A protein surface made largely of beta strands poses a mixed chemical problem. Aromatic rings, charged side chains and polar backbone groups lie close together, and a binder has to compensate for the water it strips from each. Here that surface belongs to a bacterial DUF1883 domain-containing protein.

Target sequence: MQFQQYDLGFVQQGSAAEVVLSGNAANVLLLDSNNLNNYRAGRQFRYFGGYVKSSPVRIPIPSSGNWHVVIDLGGMHGSVRTSVRLVN

The starting design, a minibinder of 91 residues: MLPEEVRAKVLELAKELEIDKNAIVRVGDIVINLARYPLPPDDPVDNNYGSFFRLSIFRDIDGKEFIAGPGLGELTSEEAADRAAELYKAQ

Co-folded model of the target and the binder:
Amino acid sequence: MQFQQYDLGFVQQGSAAEVVLSGNAANVLLLDSNNLNNYRAGRQFRYFGGYVKSSPVRIPIPSSGNWHVVIDLGGMHGSVRTSVRLVN
Amino acid sequence: MLPEEVRAKVLELAKELEIDKNAIVRVGDIVINLARYPLPPDDPVDNNYGSFFRLSIFRDIDGKEFIAGPGLGELTSEEAADRAAELYKAQ
């Protein structure tokens, strides 16, 4: 499955990821590093977020750690322009 | 709505949902989203008719604010139903 990835690095709990989409609706997934590995491997994974039709969307960082945002189209064709930033 | 009613509804929707589509169960400001997508090409076990589910729960506050909560991916239909009930109960 094709996807876009944003590496947020180490993030303290209390922040949120703000994601802006244009083009298509997309799956927006906040993943820790272990679940990013599971996602890439096609194994069961946990995430925060989900299918997003309108932006901005804010996803609270659930704990301090290394976090990533993945954006995919669920295997569908198309394109989406994205931006991701941390907010407080 | 009771967690077991959420489970039954999600399971019903999972059986009807087309690949690359989503379905929503709304309870007040709580939104439970179920999405279906194709299995990876080399998955050795296909007990979901060639598809997997992703499940997420979030709050939609008057359409003005959108707060994303926990979700799970690569689920079977029964796992999606079970996890939806658990996530709803834990809100």

All structures and outcomes here come from computational prediction and assessment of the interface, not from measurement. The starting design has no reliably predicted position on the target, and each candidate makes one mutation in the best design so far.

## Candidate 1: Pro38Ser

What happens when Pro38Ser puts a small, flexible polar residue in the binder's second strand? The modelled interface is essentially unchanged. Serine restores the backbone NH that proline lacks, but it only grazes the target's Met1, and the starting design is retained.

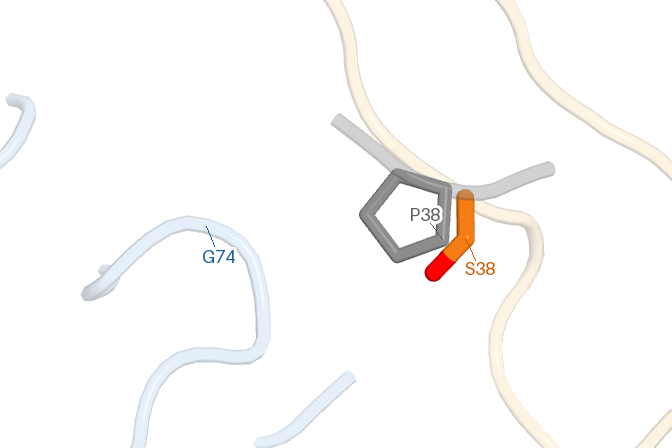
Pro38Ser near target Gly74, with the old side chain in gray, the new one in orange and the target in blue. In every panel, a dashed line is a polar contact in that particular model; some don't hold up in repeat predictions, and the text doesn't count them.

## Candidate 2: Leu72Gly

How does the fourth strand respond when Leu72Gly removes a hydrophobic side chain? The mutation is predicted to diminish binding. Neither version can be placed reliably on the target, so contacts cannot explain the loss. Leucine stays.

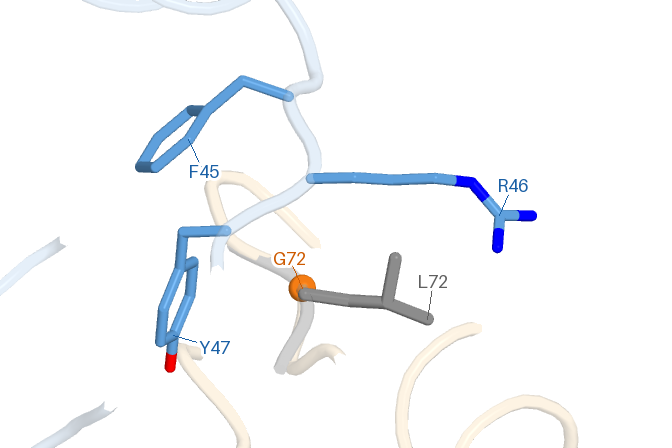
Leu72Gly beside target Phe45, Arg46 and Tyr47.

## Candidate 3: Ser56Tyr

Ser56Tyr keeps a hydroxyl in the third strand but mounts it on an aromatic ring. What does the added bulk do? The modelled interface deteriorates, and serine is kept. Tyrosine needs far more room, though with the binder's placement uncertain before and after, crowding is only a guess.

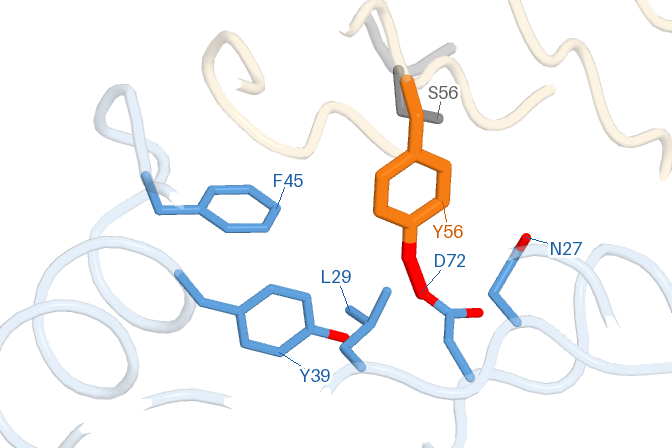
Ser56Tyr, with the old binder laid onto the new pose, among target Asn27, Leu29, Tyr39, Phe45 and Asp72.

## Candidate 4: Arg54Gly

What follows when Arg54Gly takes a long, positive side chain from the third strand? Predicted binding diminishes, so arginine remains. Glycine gives up the charge and tends to loosen a strand, but neither model is settled enough to show whether either effect matters.

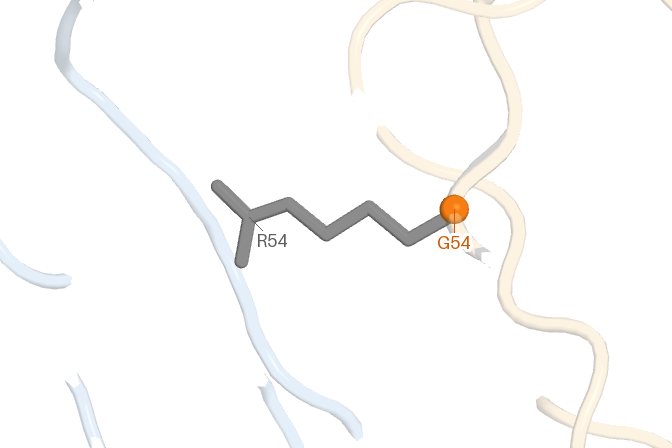
Arg54Gly, with the old binder laid onto the new pose and no target residue close enough to draw.

## Candidate 5: Phe66Val

Does it matter if Phe66Val trades a fourth-strand ring for a small branched side chain? Predicted binding stays about level. Valine generally suits strands, but here it finds no lasting contact with the target, and the mutation is set aside.

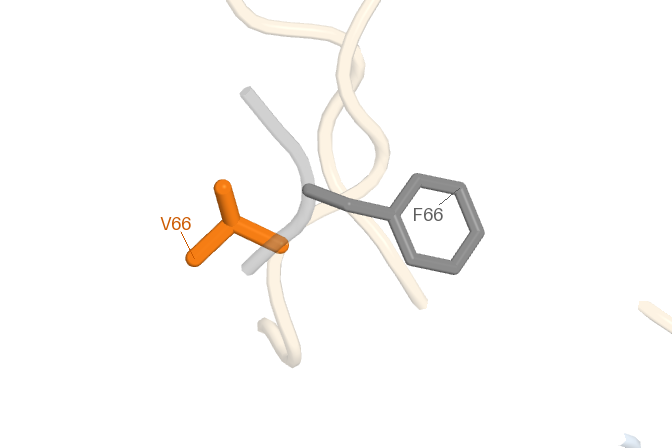
Phe66Val, with the old binder superimposed on the new pose and no target residue within drawing range.

## Candidate 6: Pro70Val

Pro70Val frees the fourth strand's backbone from the proline ring. How does the design fare? The modelled interface is no better or worse. The binder's position remains uncertain with either residue, and the starting design is still the best so far.

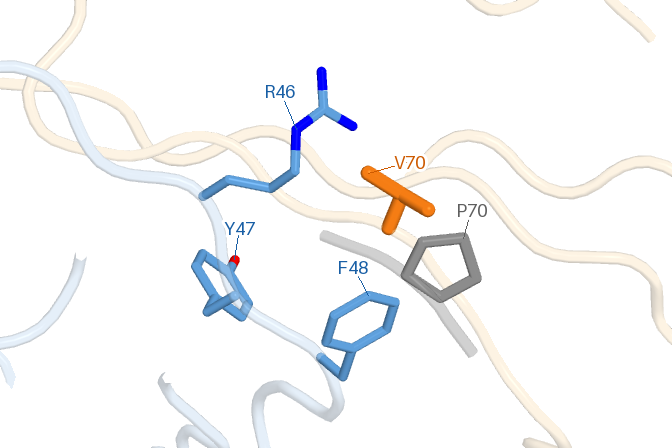
Pro70Val alongside target Arg46, Tyr47 and Phe48.

## Candidate 7: Ile24Asp

What does Ile24Asp do by replacing a hydrophobic side chain in the first strand with a negative charge? The modelled interface improves greatly, and the mutation is carried forward. The binder now takes a defined position, yet its Asp24 holds no consistent contact with the target, so direct contacts do not explain the gain. Perhaps a charged residue suits this surface better and favors one orientation.

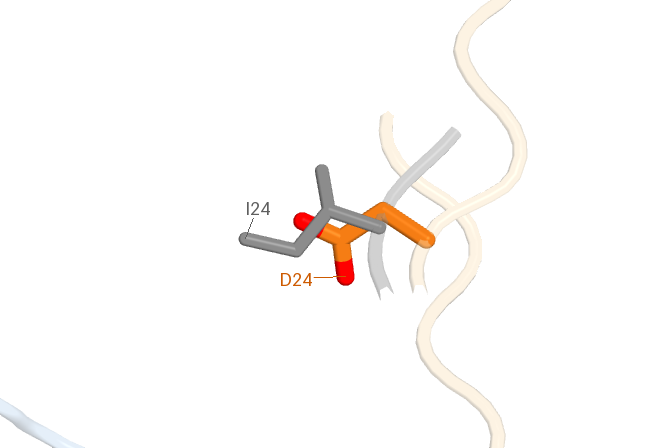
Ile24Asp, with no target residue near enough to be shown.

## Candidate 8: Leu72Tyr

With Asp24 in the binder, what comes of placing an aromatic ring in the fourth strand through Leu72Tyr? It is predicted to boost binding substantially, and it joins the best design so far. Both leucine and tyrosine rest against the target's Arg46. A flat, electron-rich ring may be the better partner for arginine's positive group, a reading consistent with the earlier loss when glycine left no side chain here.

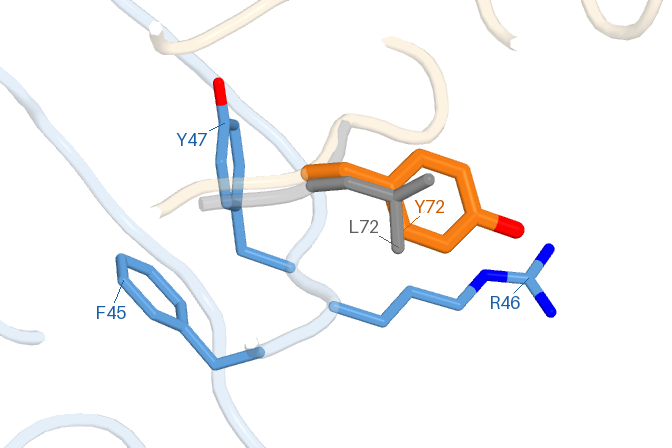
Leu72Tyr beside target Phe45, Arg46 and Tyr47.

## Candidate 9: Gly69Ile

Gly69Ile gives the fourth strand a branched residue common in beta sheets. What is the effect? The modelled interface deteriorates sharply. The binder's Gly69 hydrogen-bonds backbone to backbone with the target's Gly49, whereas the isoleucine version has no dependable placement at all. The strands probably approach too closely for this side chain, and glycine is retained.

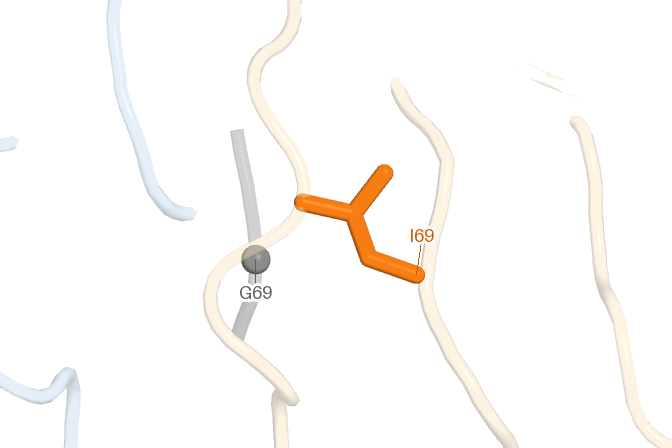
Gly69Ile, with no target residue close enough to draw.

## Candidate 10: Gly71Tyr

What if Gly71Tyr adds a ring two positions along the same strand? Predicted binding diminishes severely. The main chain of the binder's Gly71 pairs with that of the target's Tyr47, and with tyrosine the binder loses its defined position. The ring may obstruct the close fit around this pairing, so it is not kept.

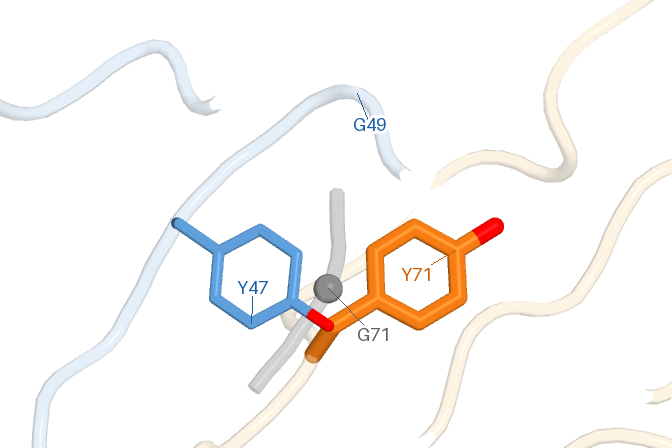
Gly71Tyr with target Tyr47 and Gly49.

## Candidate 11: Pro70Arg

How does a positive charge fare between those glycines, introduced by Pro70Arg? The modelled interface deteriorates, and proline stays. Arginine still lies against the target's Phe48, as proline does, but brings its charge near the target's Arg46. Repulsion is a plausible cause, since uncharged valine makes little difference in the starting design.

Elsewhere, binder Phe52 gains contact with target Met1, while binder Asn22, Ser56 and Phe58 lose contacts with target Tyr51, Tyr47 and Gly49, respectively.

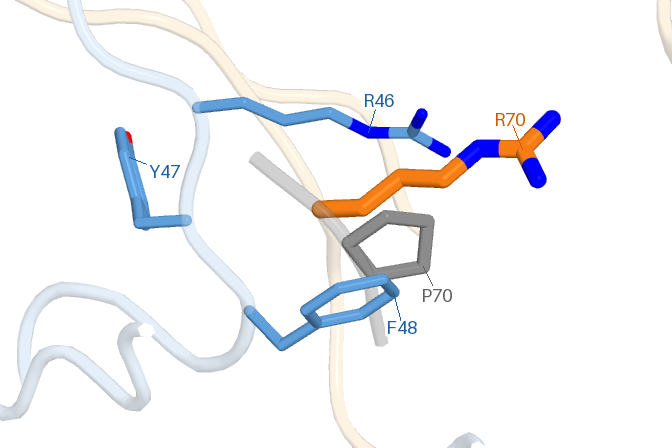
Pro70Arg alongside target Arg46, Tyr47 and Phe48.

## Candidate 12: Arg54Phe

Arg54Phe exchanges charge for aromatic surface in the third strand. Which does the site prefer? The mutation is predicted to diminish binding, so arginine is kept. Its salt bridge to the target's Asp72 gives way to phenylalanine packing against the target's Asn27, Leu29 and Phe45, and binder Asp20 loses touch with target Met76. Since glycine also does worse here, the charge pair seems worth more than the new packing.

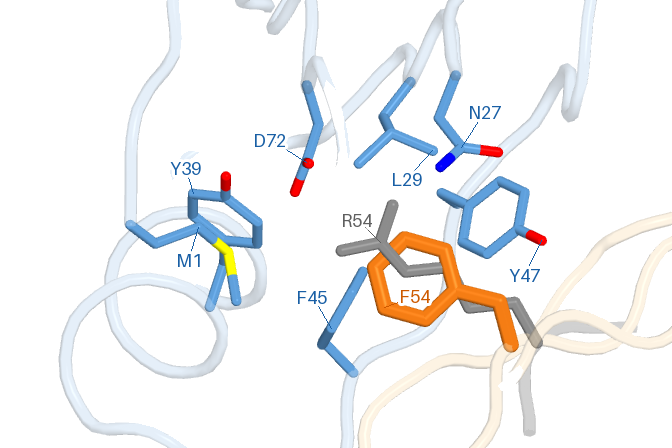
Arg54Phe among target residues including Asn27, Leu29, Phe45 and Asp72.

## Candidate 13: Ile67Val

What difference does one carbon make when Ile67Val shortens a fourth-strand side chain? The modelled interface holds steady. Both residues sit against the target's Pro60, which suggests that either offers enough hydrophobic surface. The best design so far keeps isoleucine.

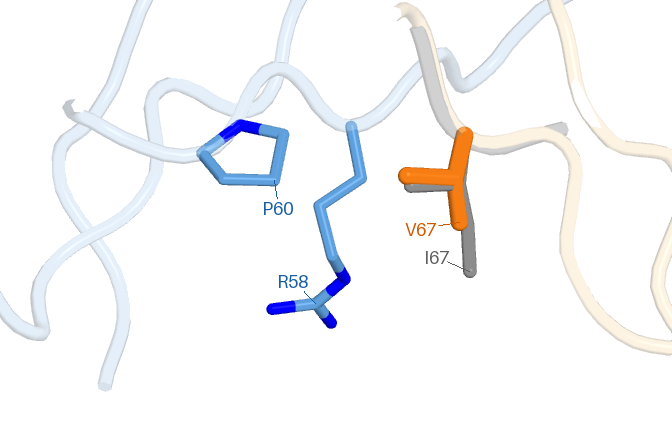
Ile67Val next to target Arg58 and Pro60.

## Candidate 14: Tyr37Ala

What happens when Tyr37Ala cuts a second-strand ring back to a methyl group? Predicted binding hardly moves, and the mutation is not adopted. The tyrosine only brushes the target's Gly74, and alanine makes no stable contact. Meanwhile binder Pro38 settles against target Gly74 and binder Phe66 against target Ser54, possibly offsetting what little is lost.

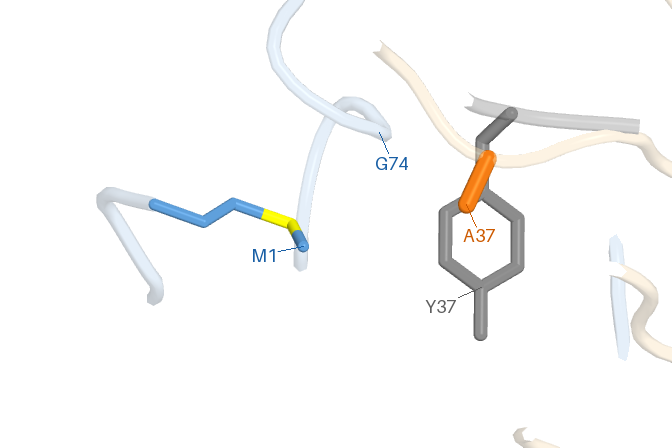
Tyr37Ala near target Met1 and Gly74.

## Candidate 15: Gly71Asn

Gly71Asn offers the fourth strand a compact amide that can form hydrogen bonds. How does the interface respond? In the model it deteriorates markedly, and glycine stays. Asparagine preserves the backbone bond to the target's Tyr47, packs against that residue and hydrogen-bonds to the backbone of the target's Gly49. Binder Pro70 also reaches target Arg46.

However, binder Phe58 parts from target Gly49 and Gly50, and binder Asp20 from target Met76. The local gains apparently come at the expense of the wider fit.

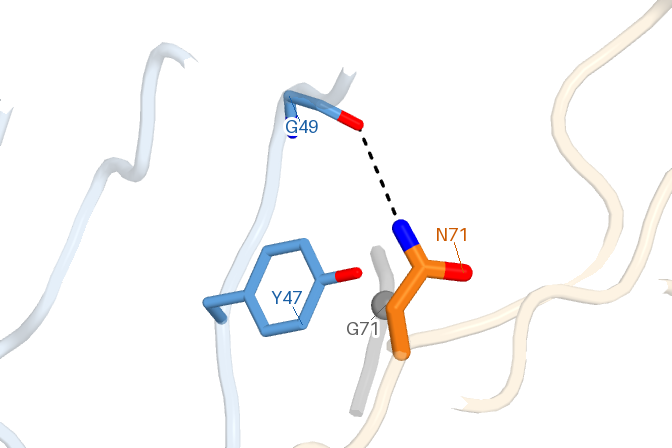
Gly71Asn with target Tyr47 and Gly49.

## Candidate 16: Glu74Arg

What does reversing a fourth-strand charge through Glu74Arg bring? The modelled interface improves, making this the best design so far. Like glutamate, arginine lies along the target's Gly42, Arg43, Gln44 and Phe45, but it adds a hydrogen bond to the backbone of Gly42. Its side chain can donate to a carbonyl, as a charged glutamate cannot, which may account for the gain.

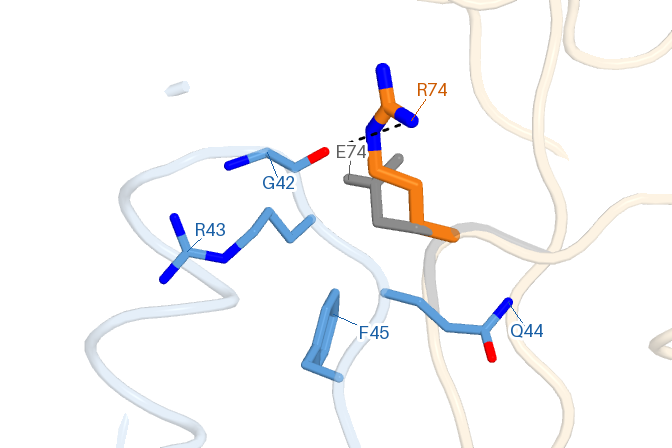
Glu74Arg along target Gly42, Arg43, Gln44 and Phe45.

## Candidate 17: Asp43Ala

Asp43Ala removes a negative charge from a binder loop. What changes? Predicted binding is about the same. Neither residue is in steady contact with the target, so there is probably little to gain or lose, and aspartate remains.

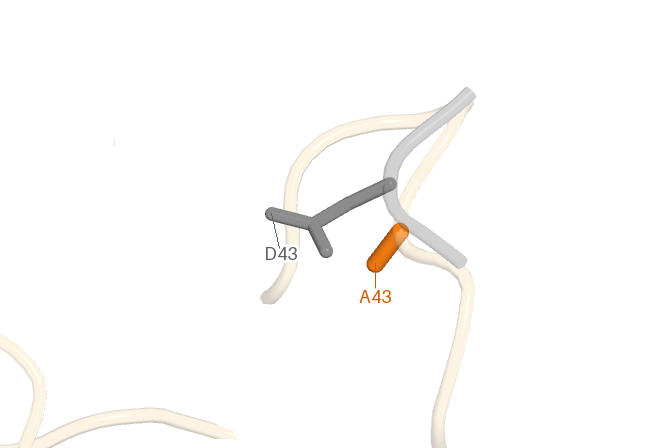
Asp43Ala, with no target residue within drawing range.

## Candidate 18: Leu55Val

How does the third strand take the shorter side chain of Leu55Val? The modelled interface is much as before, and leucine is retained. Both residues hydrogen-bond to the target's Tyr47 through their backbone, which may explain why the side chain matters little. A new bond from binder Ser56 to the backbone of target Gly49 brings no clear advantage.

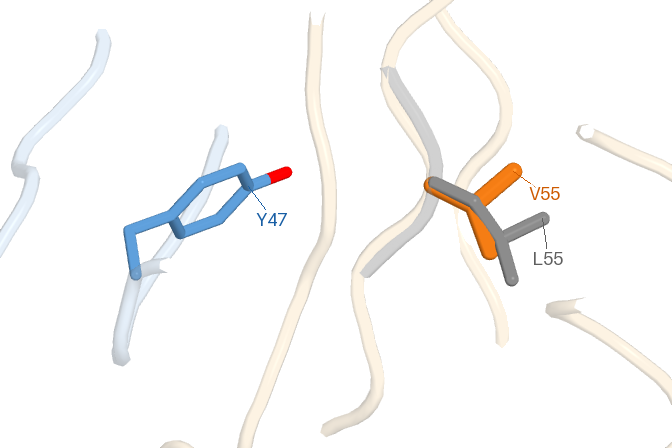
Leu55Val beside target Tyr47.

## Candidate 19: Gly71Val

What results when Gly71Val places a small, strand-favoring hydrophobic residue in the fourth strand? It is predicted to diminish binding greatly and is not carried forward. Valine keeps the backbone bond to the target's Tyr47 and packs against it. Yet binder Phe66 loses its backbone pairing with target Arg58, binder Ser56 its hydrogen bond to target Tyr47, and binder Asp20 its contact with target Met76.

Binder Tyr37 and Ser56 now rest on target Met1 and Gly50, respectively, while binder Arg26 comes near the like charge of target Lys53. With tyrosine, asparagine and valine all costly, the likeliest inference is that a side chain here forces the binder out of position.

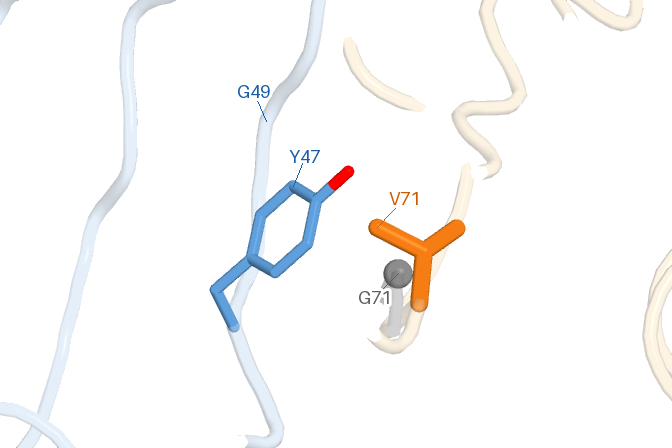
Gly71Val with target Tyr47 and Gly49.

## What this target wants from a binder

The best design overall carries Ile24Asp, Leu72Tyr and Glu74Arg. Its modelled interface is confidently placed and far better than that of the start.

Its sequence: MLPEEVRAKVLELAKELEIDKNADVRVGDIVINLARYPLPPDDPVDNNYGSFFRLSIFRDIDGKEFIAGPGYGRLTSEEAADRAAELYKAQ

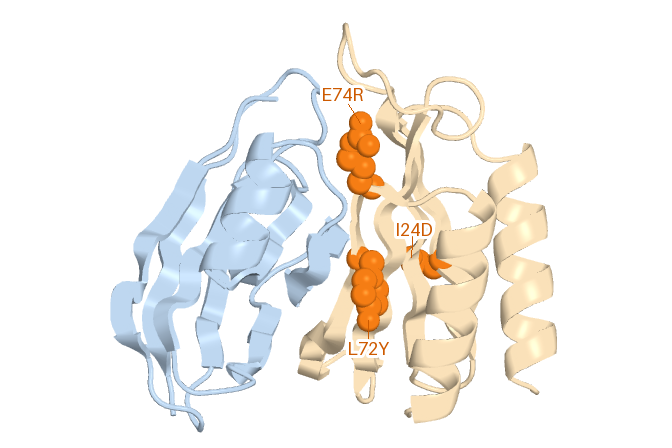
The whole final complex, with the target in pale blue, the binder in pale orange and the side chains that differ from the start as orange spheres.

The predictions favor an interface built on backbone pairing by the binder's fourth strand. Binder Gly69, Gly71 and Gly73 pair with target Gly49, Tyr47 and Phe45, respectively, while binder Phe66 and Ala68 pair with target Arg58. Glycine is strongly preferred over every replacement tried at binder positions 69 and 71, and position 73 is untested.

Along that strand, the models favor tyrosine at 72 against target Arg46 and arginine at 74 reaching the backbone of target Gly42. Proline serves at 70 against target Phe48, and either isoleucine or valine at 67 against target Pro60.

Complementary charges support the pairing. The predictions favor arginine at binder position 54, opposite target Asp72, and aspartate at 24. The latter forms a salt bridge with target Lys53 in the final model, although that contact is not established when the mutation first enters. Binder Glu65 likewise meets target Arg58, but no candidate tests it.

The substitutions tried at binder positions 37, 38, 43, 55 and 66 make little difference. What the predictions advise against is a positive charge at 70 near target Arg46, removing the side chain at 72, giving up the charge at 54 and, on less certain structural evidence, a bulky ring at 56. Above all, they disfavor side chains at 69 and 71, even ones that make new contacts of their own.